# Reading a Nanobody Interface One Edit at a Time: A DUF305 Domain

The target is a DUF305 domain-containing protein from Candidatus Saccharibacteria; the sequence shown may be only one domain of it. The binder is a nanobody, a single antibody domain that reaches its target mainly through three loops, CDR1 to CDR3. Nothing here was measured: the structures are computed, and so is every effect on binding, taken from how a structure prediction model rates the interface.

Target sequence: MMDHSAMGMMDEMAGMNSALEGKTGDEFDKAFIEQMIMHHQSAIDMAVPGEKNAQHQELKDLTKAVVSAQTQEIKQMKQWQKDWVYEN

Starting nanobody: QVQLVESGGGLVQPGGRLRLSCAASGFTFSTALMQWYRQSPGTERELVAAIFSDGDVIDYGDSVKGRFTISRDNAKTTVYLEMNSLKPEDTATYYCSAIANYKHYWGRGTQVTVSS

Computed backbone of the complex, before any changes:
Amino acid sequence: MMDHSAMGMMDEMAGMNSALEGKTGDEFDKAFIEQMIMHHQSAIDMAVPGEKNAQHQELKDLTKAVVSAQTQEIKQMKQWQKDWVYEN
Amino acid sequence: QVQLVESGGGLVQPGGRLRLSCAASGFTFSTALMQWYRQSPGTERELVAAIFSDGDVIDYGDSVKGRFTISRDNAKTTVYLEMNSLKPEDTATYYCSAIANYKHYWGRGTQVTVSS
């Protein structure tokens, strides 16, 4: 039997896959972008404390890189939403 | 409790300058990622600039690169946005934002209006 944290993580993954299931074309692209932006923001929030809280310099560097790269990816995905004129 | 208080907005002519400040309290500023966002009516908030706790700049929005500069003063727990060469398109409510304690905090915003 999985514990609560493992169960919660599996529910999140199932929710993301379910949000994409059965979609193609513009519906897939719109849904994928929405889901990926949300997951990127969560990863950034998790990584921000690494600069101060991580013990090892390699992890400090990794978390800073995650924040930088995923901020850029969110910017790109939001630009695609504008370029593709997705309706809400 | 967390507070982010923006100031420095106002009415300015095209080509003008403004400096926004965001005074922060209620969290450990020295470990926070600080950001500026902006929003015009009918649009989503968009990232304007973001800065690491050590002062390294992460990015600028493409439309403001070269014109806006983010900075921070950890001793004063304040983040700044220096805005130069302002354009009508920069008209928006500007929000200070902090990522701290695994949470995203928002200020109430300050209005910037660029008009002749």
């Amino acid at each position: 039997m999985m514990d609560h944290s493992a169960m919660g993580m599996m529910d999140e993954m199932a929710g993301m896959n379910s949000a994409l299931e059965g979609k193609t074309g513009d519906e897939f692209d719109k849904a994928f972008i929405e889901q990926m932006i949300m997951h990127h923001q969560s990863a950034i929030d998790m990584a921000v404390p690494g600069e101060k809280n991580a013990q090892h310099q390699e992890l400090k560097d990794l978390t800073k890189a995650v924040v930088s790269a995923q901020t850029q990816e969110i910017k790109q995905m939001k630009q695609w939403q504008k370029d593709w004129v997705y309706e809400n | 409790q967390v507070q982010l208080v923006e100031s420095g907005g106002g009415l300015v002519q095209p080509g003008g300058r403004l400096r926004l400040s965001c005074a922060a309290s209620g969290f450990t500023f020295s470990t926070a990622l600080m950001q500026w966002y902006r929003q015009s009516p009918g649009t989503e908030r968009e990232l304007v600039a973001a800065i690491f706790s050590d002062g390294d700049v992460i990015d600028y929005g493409d439309s403001v690169k070269g014109r806006f500069t983010i900075s921070r003063d950890n001793a004063k727990t304040t983040v700044y946005l220096e805005m130069n060469s302002l354009k009508p398109e920069d008209t928006a409510t500007y929000y200070c934002s902090a990522i701290a304690n695994y949470k995203h905090y928002w200020g109430r915003g300050t209005q910037v209006t660029v008009s002749s």

Residues are numbered sequentially along each chain, not by an antibody scheme.

## The starting design

The nanobody sits across helices of the target, on a surface rich in lysine. Its CDR2 does much of the work. F52 rests against target K64 and V67, D54 and D56 form salt bridges with K64, I58 lies against T71, and D59 pairs with K75 and hydrogen-bonds to Q72. S53 hydrogen-bonds to target E51.

On one side, CDR1 places T31 against K52 and L33 against V48. CDR3 places I99 against D45 and V48, and Y102 against M46 and P49. The binder's framework adds salt bridges from E44 to K78, E46 to K82 and D62 to K75.

Each round edits the best design so far, called the parent.

## 1. S30→Y/D59→H

S30, in CDR1, has no steady contact with the target. D59, in CDR2, forms a salt bridge with K75 and a hydrogen bond to Q72.

Predicted affinity falls sharply, and the parent stays. The model gives no reliable placement for either new side chain. Losing the negative charge beside K75 may contribute, but the two edits are not separated.

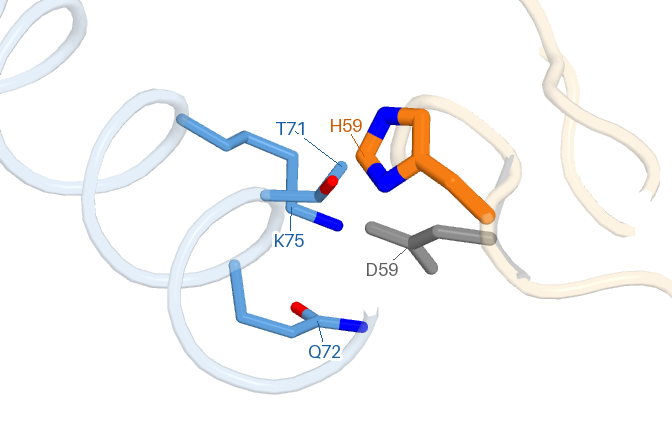
D59→H, old side chain gray and new one orange, laid onto the earlier design's pose, with target T71, Q72 and K75 in blue. Each close-up shows one of several predicted models, with close polar atoms joined by dashes; only those that persist from model to model count as bonds in the text.

## 2. I58→N/D59→G

I58 rests against T71, while its neighbor D59 holds K75 and Q72.

This pair is predicted to be very harmful, so the parent is unchanged. Neither new residue can be placed with confidence. Glycine has no side chain with which to replace aspartate's contacts, and asparagine is more polar than isoleucine; either could matter.

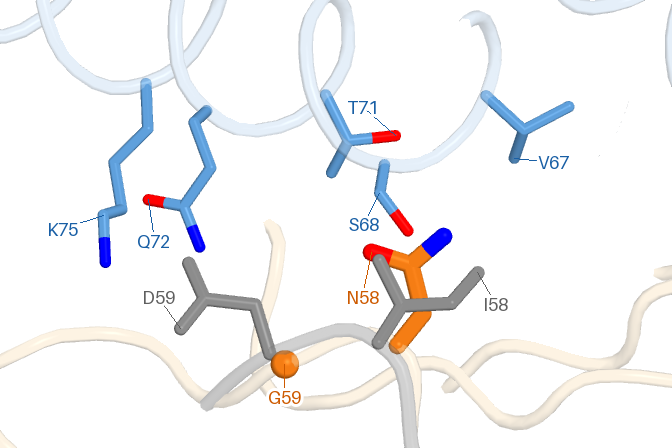
I58→N/D59→G laid onto the earlier design's pose, with target V67, S68, T71, Q72 and K75.

## 3. F52→L/S53→D

F52 lies against K64 and V67. S53 hydrogen-bonds to E51, an acidic residue of the target.

The modelled interaction gets much weaker, and the edits are dropped. The new contacts are unresolved. One plausible cost is a second negative charge brought near E51, though the loss of the aromatic ring could also play a part.

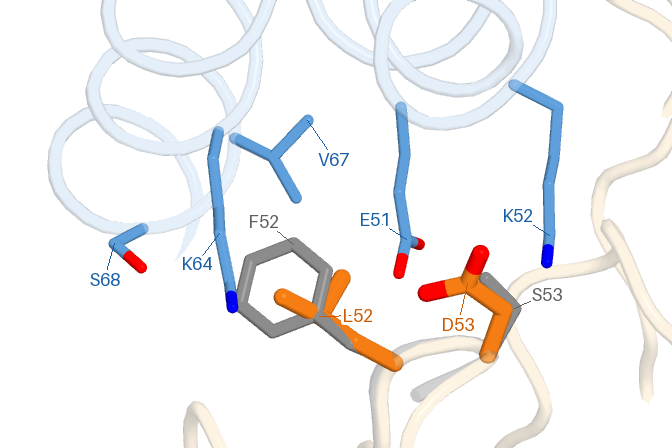
F52→L/S53→D laid onto the earlier design's pose, with target E51, K52, K64, V67 and S68.

## 4. L33→W

L33 is a CDR1 residue whose side chain sits against V48.

Predicted binding is weaker with tryptophan, and the parent carries on. The model is unsure where the new ring goes. Tryptophan is also nonpolar but much larger, so a poor fit in size is the likelier problem.

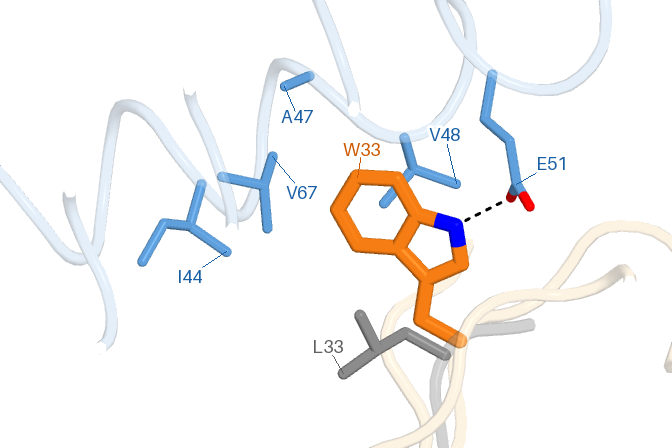
L33→W in CDR1, with target I44, A47, V48, E51 and V67.

## 5. T31→V/D54→S

T31 touches K52. D54 forms a salt bridge with K64 but also lies close to E51, which carries the same charge.

Predicted affinity falls, and the parent is kept. V31 still rests against K52, and S54 hydrogen-bonds to both E51 and K64. Elsewhere, Y60 gains contact with T71, but E46 loses its salt bridge with K82 and D59 loses both K75 and Q72. Relieving the repulsion near E51 may not repay the lost charge pairing, though the two edits can't be told apart.

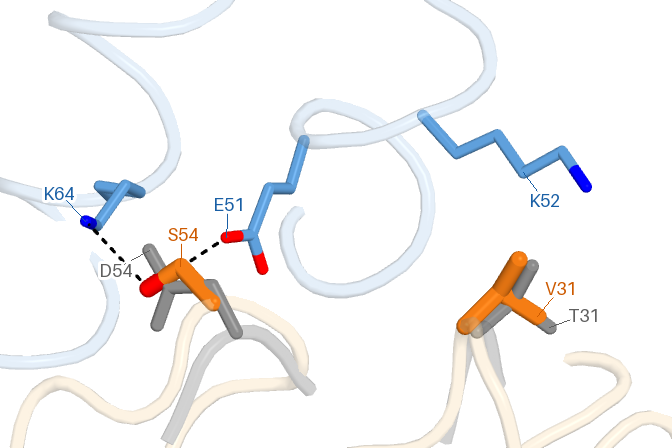
T31→V/D54→S, with target E51, K52 and K64.

## 6. D56→L/Y102→K

D56, in CDR2, forms a salt bridge with K64. Y102, in CDR3, lies against M46 and P49.

The outcome is a large drop in predicted binding, and neither edit is carried forward. No trustworthy contacts emerge for the new residues. Leucine cannot form a salt bridge with K64, and lysine gives up an aromatic ring beside nonpolar residues; the blame can't be divided.

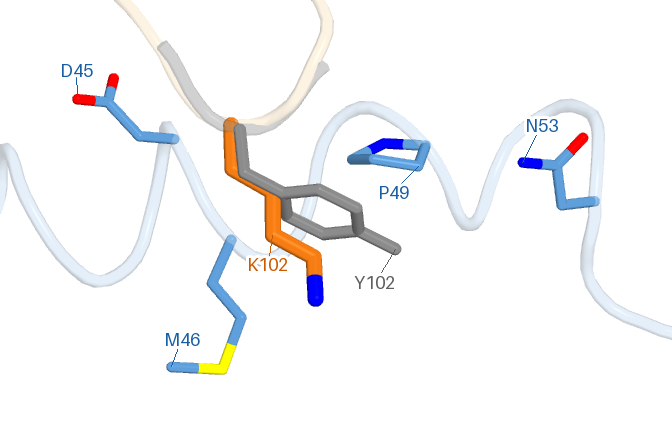
Y102→K in CDR3, with target D45, M46, P49 and N53.

## 7. D59→Q

D59 is edited alone here. In the parent it pairs with K75 and hydrogen-bonds to Q72.

Even this modest change is predicted to be strongly harmful, and the parent remains. The position of Q59 is uncertain. Glutamine is polar but uncharged, so the missing salt bridge is a reasonable suspect, although the contacts don't prove it.

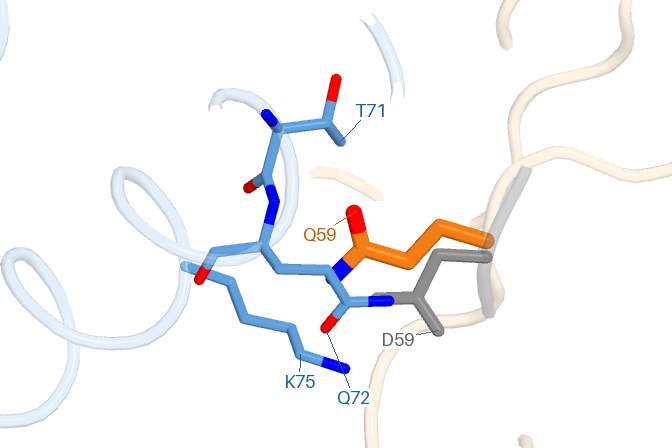
D59→Q laid onto the earlier design's pose, with target T71, Q72 and K75.

## 8. L33→S

L33 returns, with its nonpolar side chain against V48.

With serine, the modelled interaction gets far weaker, so leucine stays in the parent. The model does not settle on contacts for S33. Serine is small and polar, and probably cannot replace leucine's contact with V48.

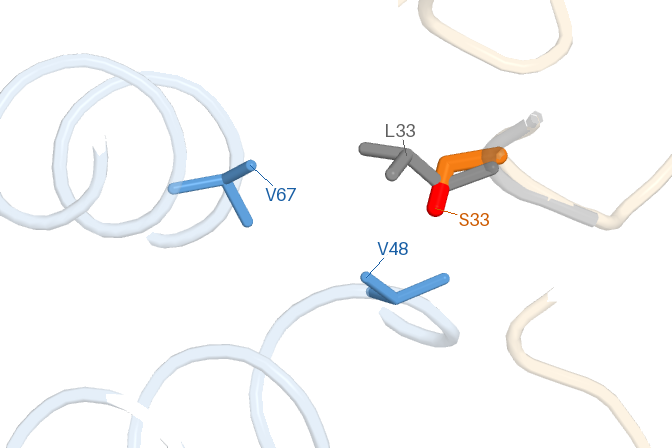
L33→S laid onto the earlier design's pose, with target V48 and V67.

## 9. S30→R/D56→L

S30 makes no steady contact, while D56 forms a salt bridge with K64.

Predicted affinity drops heavily, and the parent is untouched. Neither replacement is placed reliably. Loss of the negative charge facing K64 is again a candidate cause, but the arginine arrives in the same design.

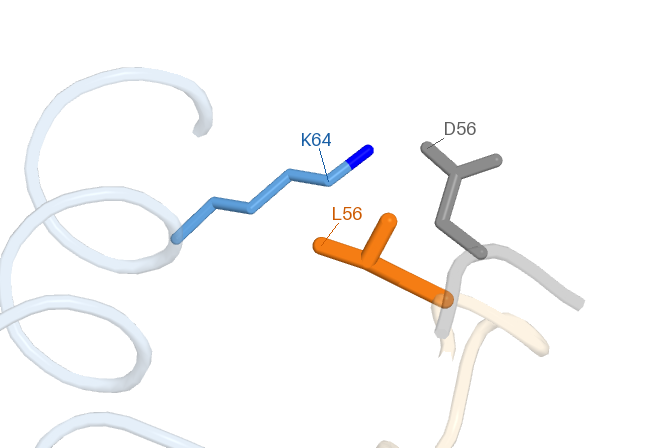
D56→L in CDR2, with target K64.

## 10. S53→T

S53 hydrogen-bonds to E51. Threonine keeps the hydroxyl group and adds a methyl.

The edit is predicted to be harmless: binding is about the same, and the parent keeps its serine. T53 also hydrogen-bonds to E51, which likely explains the lack of change.

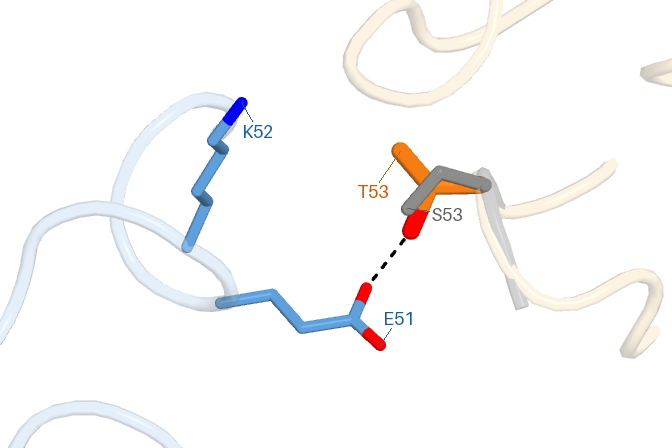
S53→T in CDR2, with target E51 and K52.

## 11. F52→L/H104→Y

F52 rests against K64 and V67. H104, in CDR3, has only slight contact with Q41 and D45.

Predicted binding is weaker, and both edits are set aside. The new side chains have no dependable placement. Leucine lacks phenylalanine's flat ring, which may weaken the contact with K64 and V67, but the change at H104 clouds the comparison.

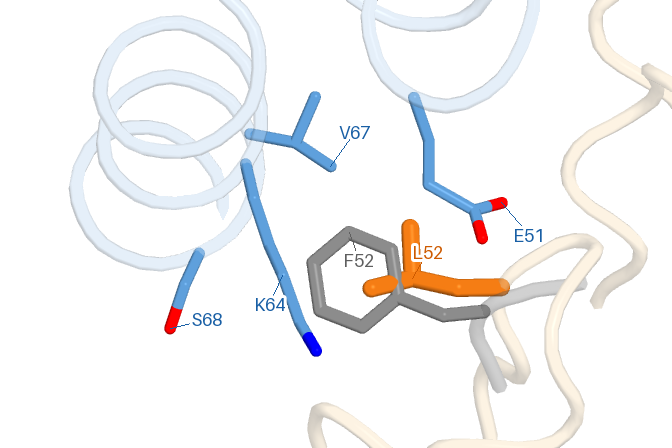
F52→L in CDR2, with target E51, K64, V67 and S68.

## 12. I99→S

I99, in CDR3, lies against V48 and D45, so a nonpolar side chain sits partly beside an acidic one.

Predicted affinity rises, and this design becomes the new parent. S99 hydrogen-bonds to D45, as H104 now does too, and L33 gains contact with V67. D59 loses its hydrogen bond to Q72. A small polar residue probably suits D45 better than isoleucine does.

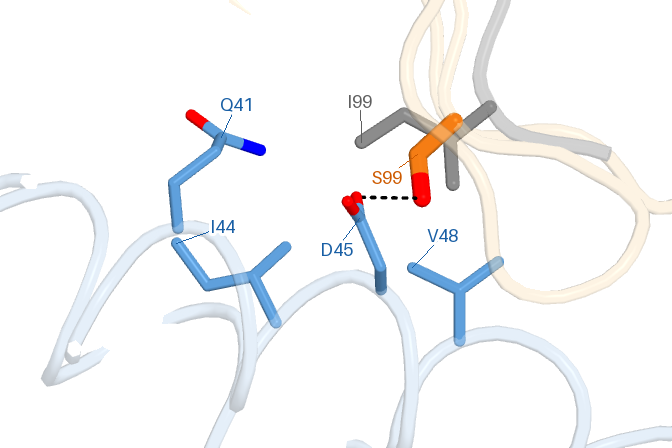
I99→S in CDR3, with target Q41, I44, D45 and V48.

## 13. I58→R

In the new parent, I58 rests against S68 and T71.

Arginine is predicted to be very harmful, so isoleucine stays. R58 hydrogen-bonds to S68, and D59 regains Q72. However, D59 loses its salt bridge with K75, E46 loses K82, and L33 loses V67. A long charged side chain seems a poor replacement for a compact nonpolar one here.

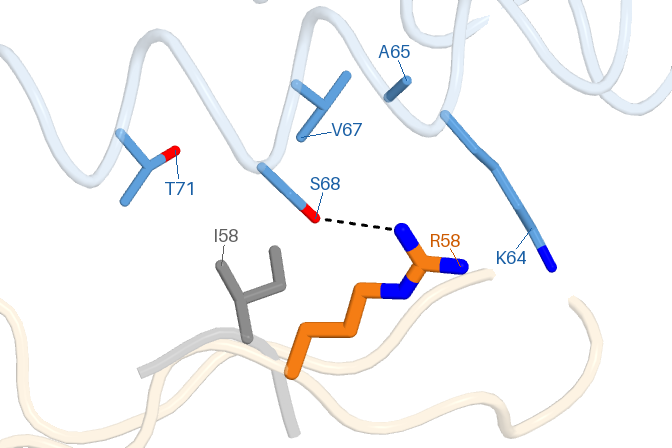
I58→R in CDR2, with target K64, A65, V67, S68 and T71.

## 14. D56→E/D59→T

D56 forms a salt bridge with K64, and D59 forms one with K75.

Together the edits are predicted to be helpful, and both enter the parent. E56 keeps the salt bridge with K64. T59 lies against Q72 and hydrogen-bonds to K75, while H104 loses its hydrogen bond to D45. Retained contact with both lysines may explain why the change is tolerated, but the contacts don't show which edit brings the gain.

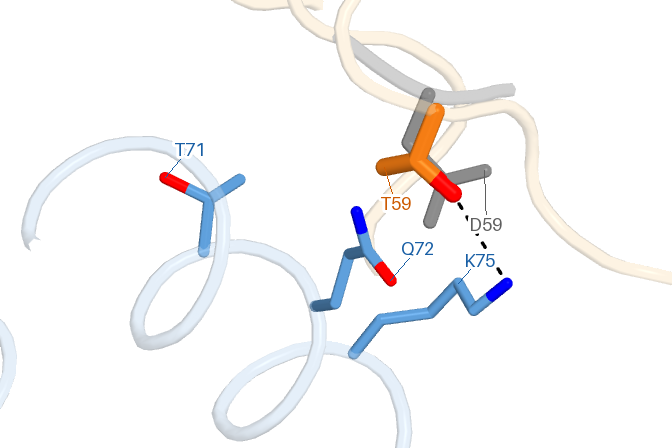
D59→T in CDR2, with target T71, Q72 and K75.

## 15. S99→G/Y102→F

S99 hydrogen-bonds to D45, and Y102 rests against M46 and P49.

The modelled interaction gets much weaker, and the parent stands. F102 keeps its place against M46 and P49, but G99 has only a faint contact with V48. I58 gains a backbone hydrogen bond to Q72, and L47 loses contact with K75. The lost hydrogen bond to D45 is a likely factor, though losing tyrosine's hydroxyl can't be excluded.

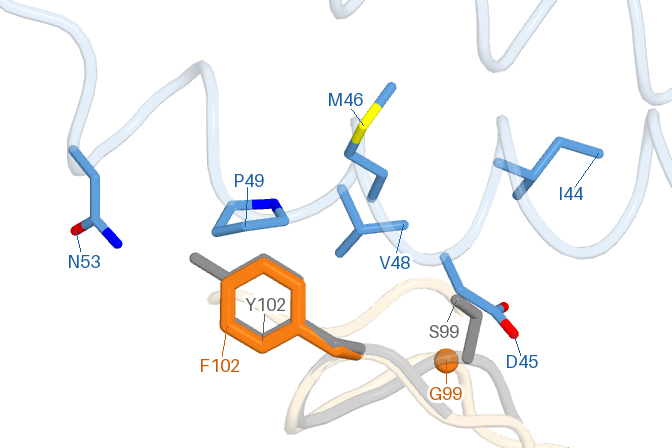
S99→G/Y102→F in CDR3, with target I44, D45, M46, V48, P49 and N53.

## 16. F52→H/T59→D

F52 touches K64, V67 and S68. T59 lies against Q72 and hydrogen-bonds to K75.

Predicted binding is stronger, and both edits join the parent. H52 stays against K64 and V67 and adds a hydrogen bond to S68. D59 restores the salt bridge with K75 and also lies against Q72. Both changes add polar or charged contacts that could help, but their shares are unknown.

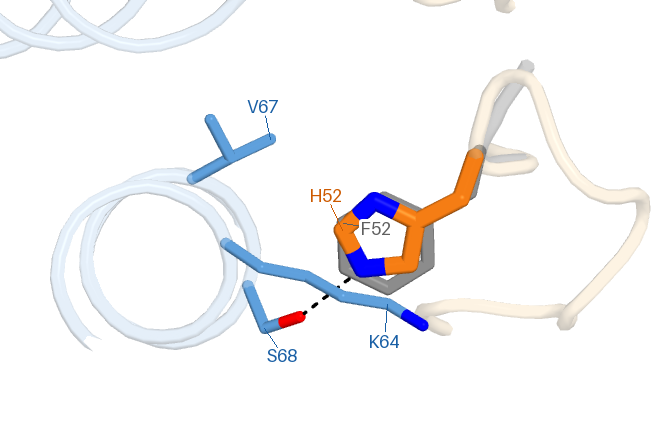
F52→H in CDR2, with target K64, V67 and S68.

## 17. H104→E

H104 now rests against Q41 and hydrogen-bonds to it.

Predicted affinity falls with glutamate, and histidine is retained. E104 still lies against Q41 but no longer hydrogen-bonds to it. That loss, perhaps with a negative charge placed near D45, fits the result.

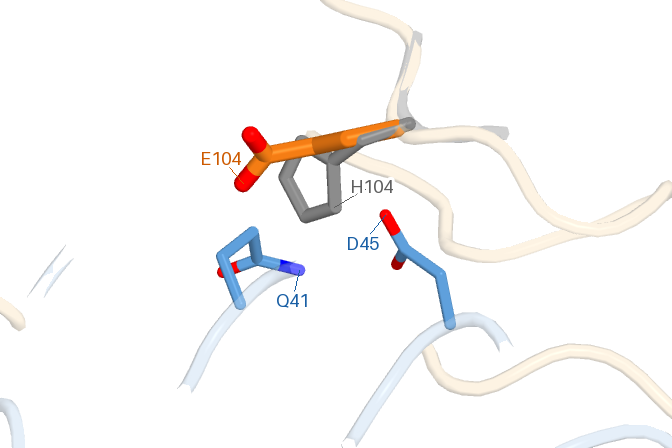
H104→E in CDR3, with target Q41 and D45.

## The best design

The parent left after the last round is the overall best, and its predicted binding is far stronger than the starting design's. It differs at three positions: F52→H, D56→E and I99→S. Position 59 is aspartate again, as at the start.

Final nanobody: QVQLVESGGGLVQPGGRLRLSCAASGFTFSTALMQWYRQSPGTERELVAAIHSDGEVIDYGDSVKGRFTISRDNAKTTVYLEMNSLKPEDTATYYCSASANYKHYWGRGTQVTVSS

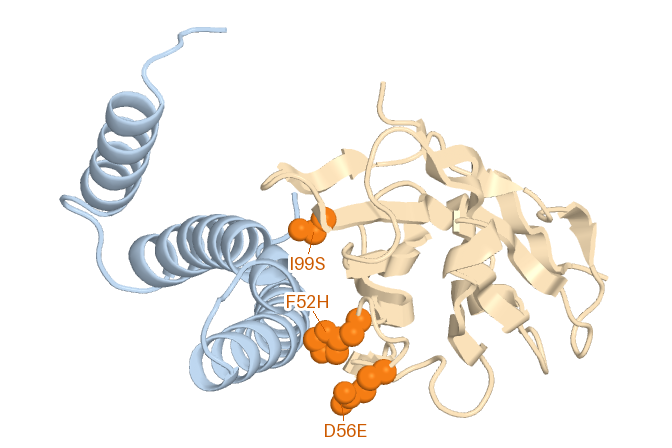
The whole final complex, target pale blue and binder pale orange, with the side chains that differ from the start as orange spheres.

## What this target wants from a binder

The predictions favor negative charge facing the target's lysines. At position 56, aspartate and glutamate both pair with K64, while leucine appears only in designs that fare much worse. At 59, aspartate is the safest choice beside K75: glutamine alone is very harmful, although threonine is tolerated alongside E56. Aspartate at 54 also pairs with K64, and its replacement was tested only together with another edit. The framework acids E46 and D62 hold K82 and K75 in the final model, but were never edited.

Between these charges, the predictions favor nonpolar side chains of the right size. Leucine at 33 suits V48 better than tryptophan or serine, and isoleucine at 58 suits S68 and T71 better than arginine. At 52, an aromatic ring looks preferable to leucine, with histidine able to reach S68 as well, though every test there came with a second edit. An aromatic residue at 102 fits M46 and P49; whether tyrosine's hydroxyl matters is unresolved.

Near the target's acidic residues, small polar groups look best. Serine at 99 suits D45 better than isoleucine, and serine or threonine at 53 serves E51 equally well. Histidine at 104 is favored over glutamate beside Q41.

The predictions advise against removing acids that face lysines, adding acids near D45 or E51, and putting bulky or charged side chains where compact nonpolar ones already fit.